Engineer: The target is the transcriptional regulator MraZ, from the unclassified Parcubacteria group.

Target sequence: MGNYQHTMDAKRRIPLPARLRDMLGKTVVIARGFESCLFVYPQNTWTELADKISKLPLTQASARSLARFIFSGAVEAELDQLGRVLVPEYLAAHAQLKKEVVVVGTGSRLEVWDKGRWETHHAREAEDISQTAEQLKEYGI

Starting minibinder: NEYREALAELVRNAGPEVREEVEDFLELFDTVLESDPDDYELLELVYLFALEMVERARRRRSQ

Predicted structure:
């Protein structure tokens, strides 16, 4: 796991980390993520998840809403020779992507964030850790 | 389960316009949990979607 800073090119191609390409394989699925990011799944992980979602009790409105959200925006994408994927315009808009992006590994999937939004989203966590460390140094602990 | 506790908190704090919908997500969460308690990916997705619904409702009220 980790985060990787990259640039999205003018054709909306984003390189995926080379370290993760063995896990990702040749084809991935890009879907809408929550908090205005993109989720990127290896194809085998996506197949398992899609099967589970399709088996949820369709008599529950929440199950239908979840399935529509996840499936209606999802697209298969192949990695090119340079390990890049093409992000459709509507998905880039969902995540509010600009030129600078961050790719984050989260165990079972990758997340793609706009760099500015990523820094805002995680600024509290990084600031809290840094402030705690500085306070301990000041007290000679 | 941490996600279940977080989702229950969302239900308690949900405004009346979305409370029934968020409660439905908690029911869905428990259905998944009973079927496969180790299905963390699906459990997380149920929680995240419920959270998104609550946050959208909060934005509408603040406008």
């Amino acid at each position: 796991m980790g985060n990787y800073q990259h640039t999205m090119d003018a054709k909306r191609r984003i390189p995926l980390p080379a370290r993760l390409r063995d896990m990702l394989g040749k084809t991935v699925v890009i879907a809408r993520g929550f908090e205005s990011c993109l989720f990127v799944y290896p194809q085998n992980t996506w197949t398992e998840l899609a099967d589970k979602i399709s088996k949820l009790p369709l008599t529950q409105a929440s199950a239908r809403s979840l399935a529509r959200f996840i499936f209606s925006g999802a697209v298969e994408a192949e990695l090119d020779q340079l390990g890049r994927v093409l992000v459709p315009e509507y998905l880039a808009a969902h995540a509010q992507l600009k030129k600078e992006v961050v790719v984050v590994g989260t165990g079972s999937r990758l997340e793609v964030w706009d760099k500015g939004r990523w820094e805002t989203h995680h600024a509290r966590e990084a600031e809290d850790i840094s402030q705690t460390a500085e306070q301990l140094k000041e007290y000679g602990i | 389960n941490e996600y279940r506790e977080a989702l229950a908190e969302l239900v308690r704090n949900a405004g009346p316009e979305v409370r029934e919908e968020v409660e439905d997500f908690l029911e869905l969460f428990d259905t998944v949990l009973e079927s496969d308690p180790d299905d963390y990916e699906l459990l997380e997705l149920v929680y995240l979607f419920a959270l998104e619904m609550v946050e959208r409702a909060r934005r509408r009220r603040s406008q």

Analyst: All structures and changes in binding discussed here are computed, not measured in the lab.

Engineer: Take the binder replacements D24E, L28V, L42Q and F49Y. What do the original residues touch?

Analyst: On the target, D24 hydrogen-bonds to S62, L28 rests against P57, S62 and A63, L42 meets L56, and F49 lies among F34, S65, L66 and F69. The design is predicted to bind far more weakly, with no reliable placement. Adding polar groups at greasy contacts may be costly, but no single replacement can be blamed.

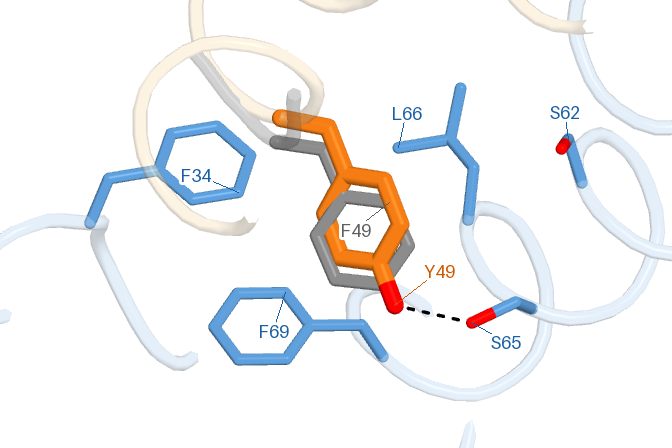
F49Y near target F34, S65, L66 and F69, with the old side chain gray, the new one orange and target residues blue. Only one of the repeated predictions is pictured each time, with dashes for its possible hydrogen bonds; the description keeps to bonds found in a majority of the models.

Engineer: What about F25L, L28M, L48D and R56Y? On the target, F25 touches S62, L28 the P57 patch and L48 F34, while R56 grazes F69.

Analyst: This is expected to be a much weaker binder, and its position is uncertain. Reshaping helix 2's contacts or putting a charge beside an aromatic ring could each contribute.

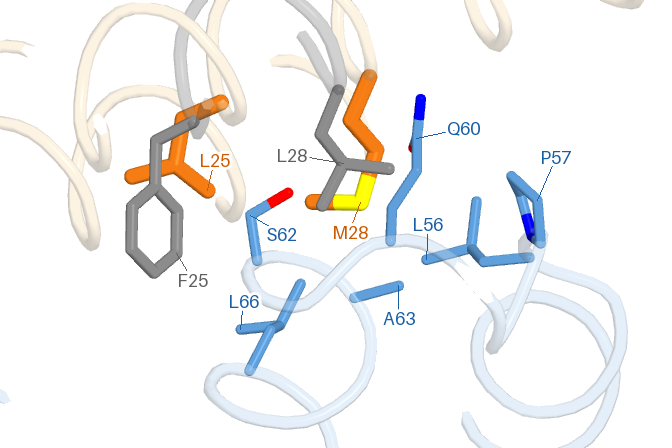
L28M and F25L near target P57, S62 and A63.

Engineer: Next come E5A, T31Y, V46I and L48R. E5 has no steady partner, T31 meets target P57, V46 skims target L66, and L48 meets target F34.

Analyst: It ranks about level, so the starting design remains the incumbent. The new residues keep the same partners. Arginine's long carbon stem can probably stand in for leucine against the ring.

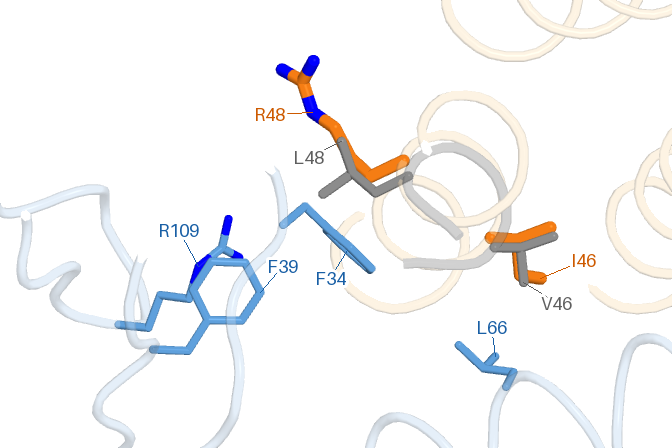
L48R and V46I near target F34 and L66.

Engineer: And D39Y with L48A? D39, in a binder loop, forms a salt bridge with target K52, and L48 leans on target F34.

Analyst: Predicted binding is essentially unchanged. Y39 lies against target E48, L49 and K52 and hydrogen-bonds to the backbone of that L49. Binder D36 takes over the salt bridge, perhaps compensating, and even A48 still reaches target F34.

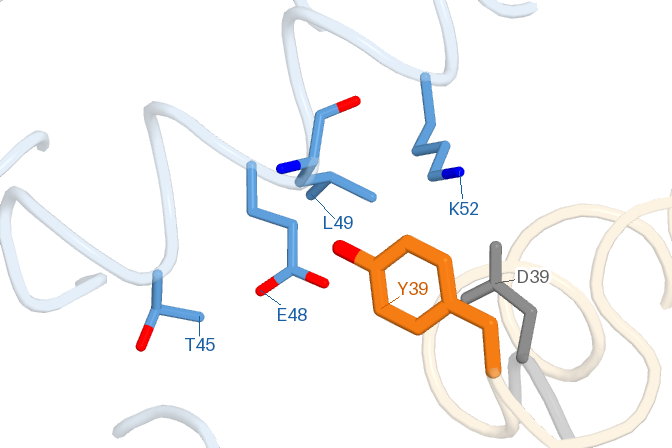
D39Y near target E48, L49 and K52.

Engineer: Consider E41R and E44R in helix 3. E41 hydrogen-bonds to target S108, and E44 pairs with target R109.

Analyst: Together they are expected to hurt. R41 loses the hydrogen bond but finds a salt bridge with target E48, while R44 sits close to the equally positive R109. Turning that attraction into repulsion plausibly outweighs the gain.

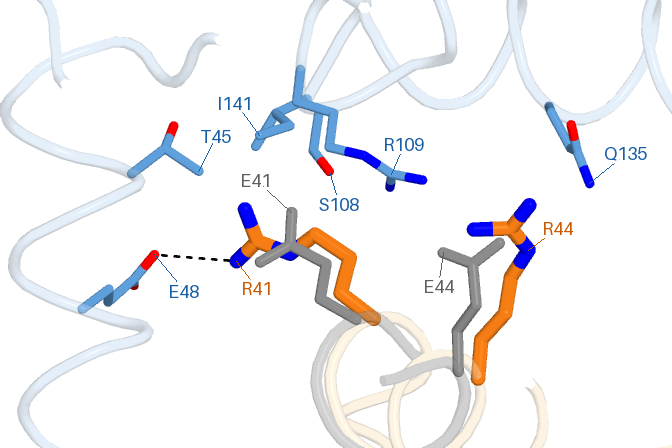
E41R and E44R near target E48, S108 and R109.

Engineer: How do E27R and L28M fare? E27 only brushes target Q60, and L28 covers target P57, S62 and A63.

Analyst: The design is less likely to bind, by the model. R27 remains peripheral, while M28 keeps S62 and A63 but loses P57. Branched leucine may fit this patch better than flexible methionine.

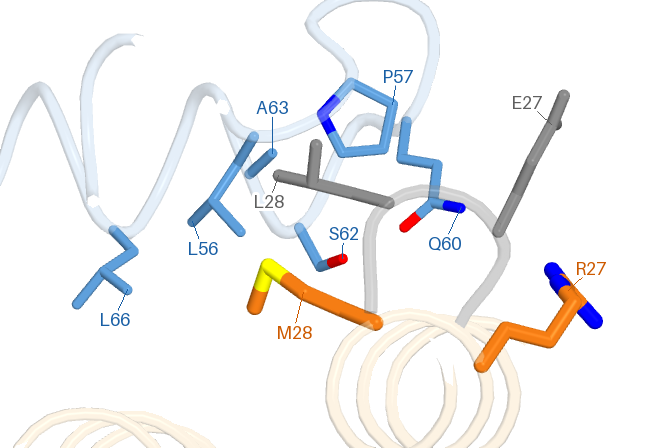
L28M and E27R near target P57, Q60, S62 and A63.

Engineer: Suppose L28V, at that same patch, comes with E41I, where glutamate bonds to target S108.

Analyst: That ranks lower than the incumbent. V28 contacts target L56 and Q60 instead of leucine's partners. I41 touches target L49 and S108, but its side chain cannot hydrogen-bond. Either loss could matter, despite binder L42 and L45 gaining contacts.

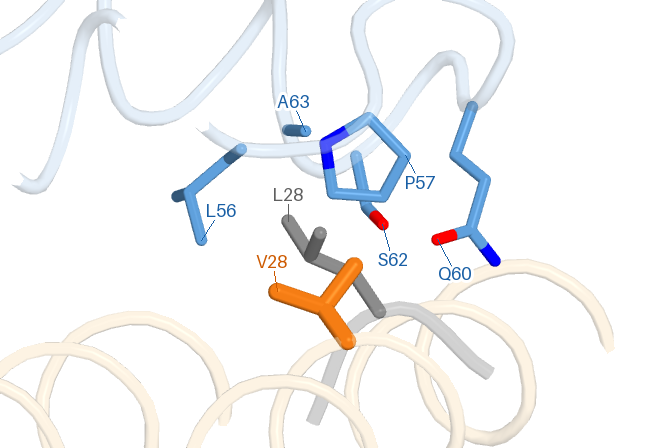
L28V near target L56, P57, Q60, S62 and A63.

Engineer: What of E27R with L48S, changing the residues beside target Q60 and F34?

Analyst: The ranking hardly moves. R27 still skims Q60, and S48 still touches F34, so position 48 seems not to need bulk. Tolerance of E27R here also points toward L28M as the cause of that earlier decline.

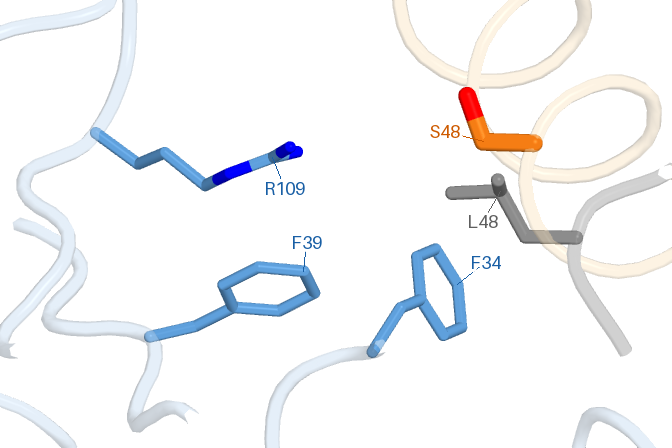
L48S near target F34, F39 and R109.

Engineer: Now E41K and V46I. The old residues bond to target S108 and graze target L66, respectively.

Analyst: It is expected to bind about as well as the incumbent. K41 lies against target T45 and S108 without the hydrogen bond, and I46 stays marginal. A positive charge at 41 appears acceptable, which casts more suspicion on E44R in the double arginine design.

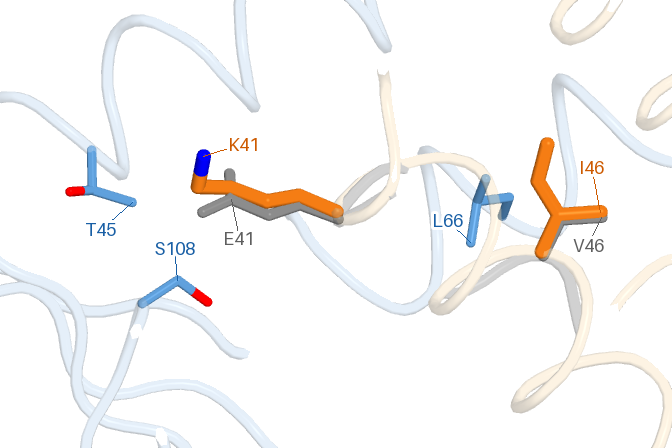
E41K and V46I near target T45, L66 and S108.

Engineer: Then F25A and L28Q? Both old residues touch target S62, and L28 also reaches P57 and A63.

Analyst: The design is predicted to bind much more weakly, and the model cannot place it with confidence. Removing a ring and making its neighbor polar probably strips helix 2 of the nonpolar surface it offers the target.

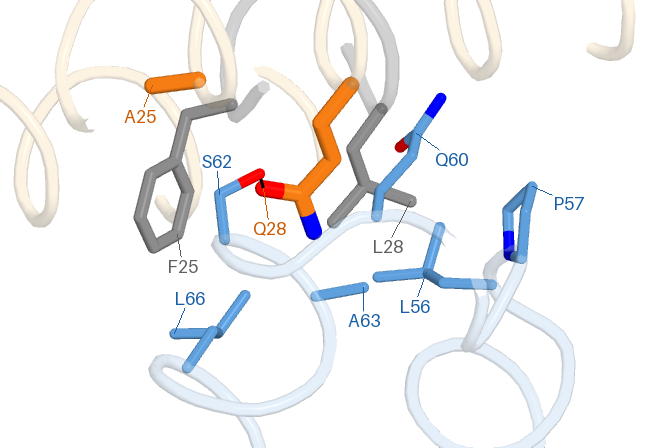
L28Q and F25A near target P57, S62 and A63.

Engineer: How about L33A and D39E? L33 has no lasting target contact, and D39 pairs with target K52.

Analyst: This is expected to be a stronger binder and becomes the incumbent, carrying both replacements forward. E39 keeps the salt bridge, A33 stays off the interface, and binder E41 gains contact with target L49. These small differences don't clearly explain the gain.

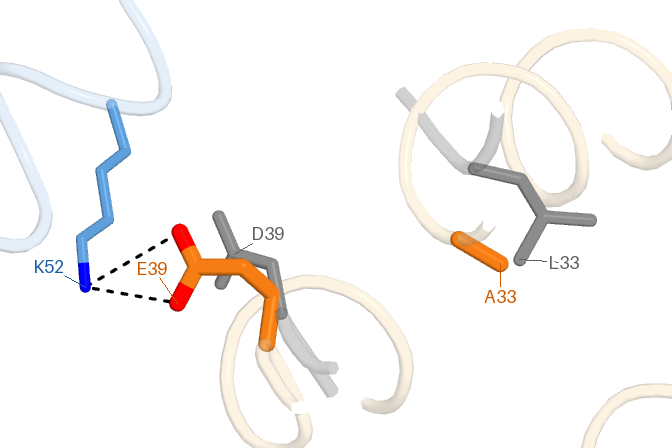
D39E and L33A, with target K52.

Engineer: From there, take E39N and E44K. The glutamates form salt bridges with target K52 and R109.

Analyst: The model makes this less likely to bind. N39 still touches K52 but has no charge to pair with it, and K44 has no steady partner. Both basic target residues seem to prefer an acid opposite them.

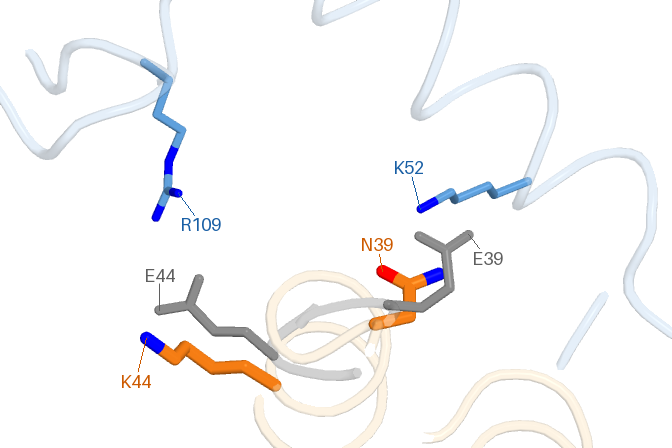
E39N and E44K near target K52 and R109.

Engineer: What happens with L48G and F49L? L48 touches target F34, and F49 sits among target F34, S65, L66 and F69.

Analyst: The design is predicted to bind more tightly, so both enter the incumbent. G48 scarcely reaches F34, binder L49 keeps all the phenylalanine's partners, and binder L45 gains target L66. Less bulk may let helix 3 settle better, though the credit cannot be divided.

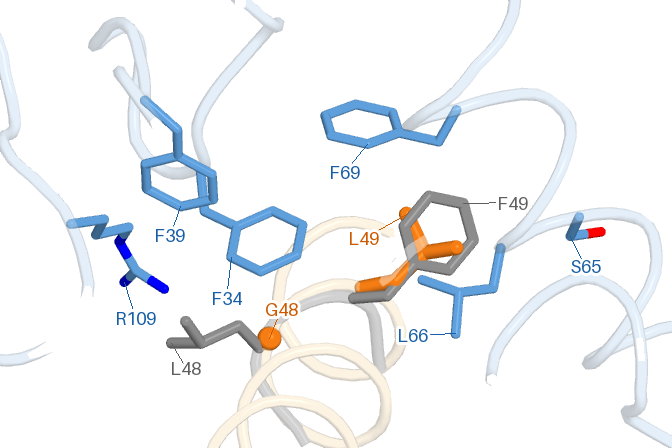
F49L and L48G near target F34, S65, L66 and F69.

Engineer: And T31Q with E52Q? T31 now just brushes target Q60, while E52 touches target F34 and hydrogen-bonds to the backbone of target E35.

Analyst: It ranks about the same, and neither is kept. Q31 hydrogen-bonds to Q60, but Q52 trades its old partners for target F69, and binder L45 loses target L66. Gains and losses may cancel.

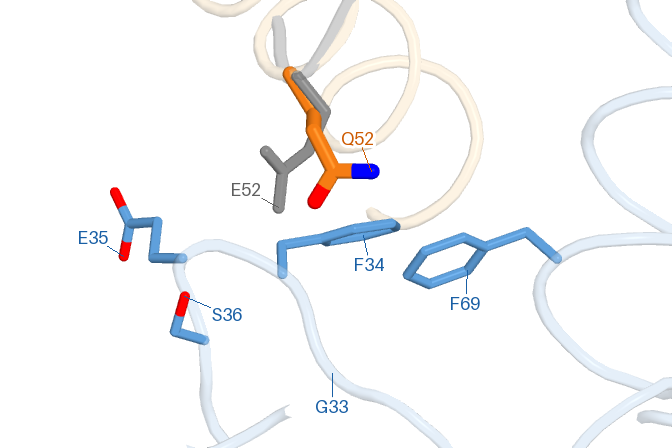
E52Q near target F34, E35 and F69.

Engineer: What if T31Q, beside target Q60, comes with L51H? L51 has no steady target contact.

Analyst: Again, predicted binding holds level. Q31 makes the same hydrogen bond, and H51 only grazes target E35. A hydrogen bond at the edge may add little because water can satisfy the same groups.

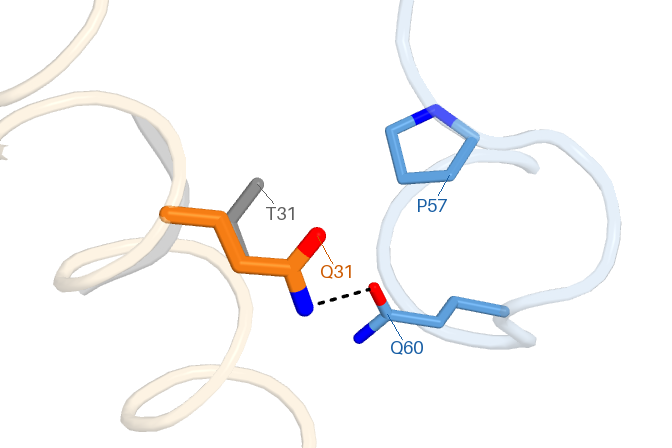
T31Q near target P57 and Q60.

Engineer: Consider L28N, E39D, V46Y and L49I. On the target, L28 covers the P57 patch, E39 pairs with K52, V46 skims L66, and binder L49 fills the site between F34 and F69.

Analyst: This ranks far lower, with no dependable binding arrangement. Polar asparagine at 28 is a suspect, as are bulky tyrosine and isoleucine's different branching. Aspartate keeps its charge, so seems a less likely cause.

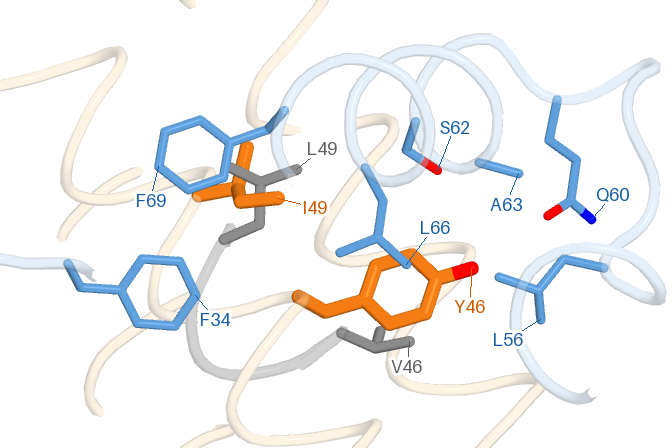
L49I and V46Y near target F34, L66 and F69.

Engineer: Now pair L28N and L49I, at those same sites, with E41V and G48A. E41 bonds to target S108, and G48 lightly touches target F34.

Analyst: It is expected to be a far weaker binder, again without a trustworthy placement. Sharing L28N and L49I with the previous design suggests that one or both leucines matter, without showing which.

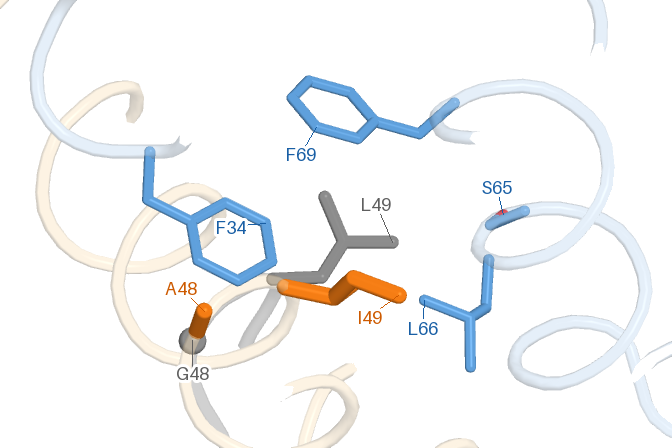
L49I and G48A near target F34, L66 and F69, with the variant laid onto the earlier design's pose.

Engineer: What about F25M and E39Q? F25 rests on target S62, and E39 pairs with target K52.

Analyst: The combination is expected to hurt. Both new residues touch the same partners, but Q39 loses the salt bridge, and binder D24 loses much of its hold on S62. The ring at 25 may help position its neighbor.

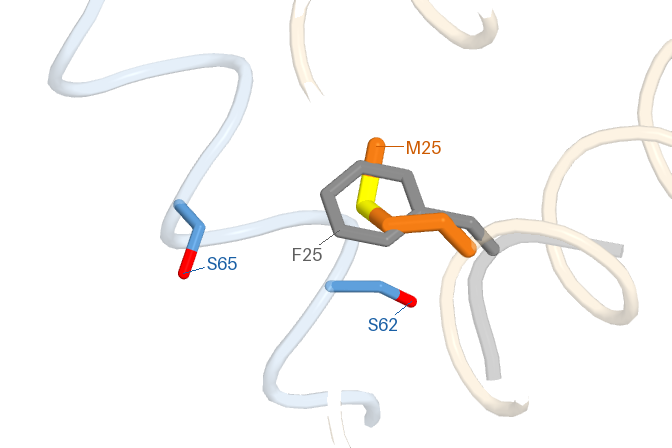
F25M near target S62 and S65.

Engineer: Take S35K, E39D, E52Q and M53I. S35 and M53 have no steady target contacts, E39 pairs with target K52, and E52 meets target F34 and the E35 backbone.

Analyst: The design is predicted to bind more tightly and becomes the incumbent. D39 keeps the salt bridge, and K35 and I53 stay off the interface. Q52 retains its partners and adds target F69, while binder T31 regains target P57, though binder L42 and L45 each lose some packing. A neutral amide may suit these rings near acidic E35, but E52Q brought no gain alongside T31Q, so the cause remains open.

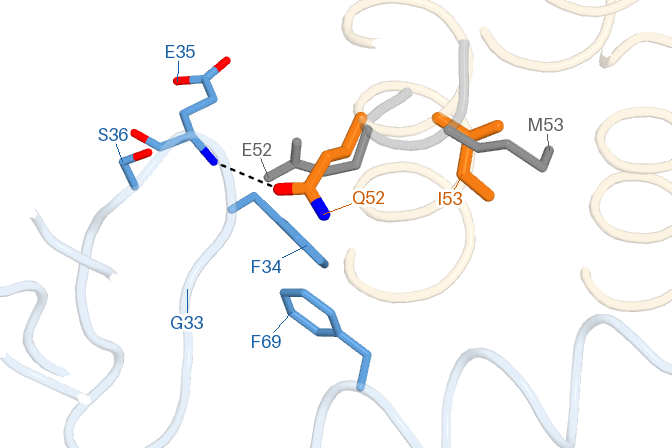
E52Q and M53I near target F34, E35 and F69.

Engineer: Which design is best overall, and what does this target want?

Analyst: That last one ranks far higher than the start and has a confidently predicted interface. It carries L33A, S35K, L48G, F49L, E52Q and M53I, with position 39 back to aspartate.

Final sequence: NEYREALAELVRNAGPEVREEVEDFLELFDTVAEKDPDDYELLELVYGLALQIVERARRRRSQ

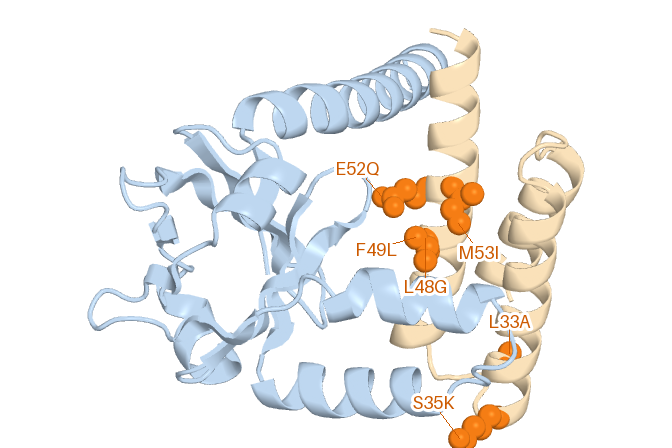
The whole final complex, with the target pale blue, the binder pale orange and side chains that differ from the start as orange spheres.

Analyst: The predictions favor two nonpolar anchors. On binder helix 2, L28 covers target L56, P57, S62 and A63, with F25 against S62 and D24 hydrogen-bonding to S62 and the A61 backbone. On helix 3, binder L49 nestles among target F34, S65, L66 and F69, flanked by L45 on target F34 and L49, and by Q52, which also bonds to the target's E35 backbone.

Around these, the predictions favor acids at binder 39 and 44, facing target K52 and R109. Binder positions 27, 31 and 41 are more forgiving, and 48 can be small. They disfavor a positive charge at 44, an amide at 39, and replacing F25 or L28, especially with a polar residue at 28. Tyrosine and isoleucine at binder 49 appear only in designs that rank far lower. Because replacements always came in groups, each of these preferences is an inference.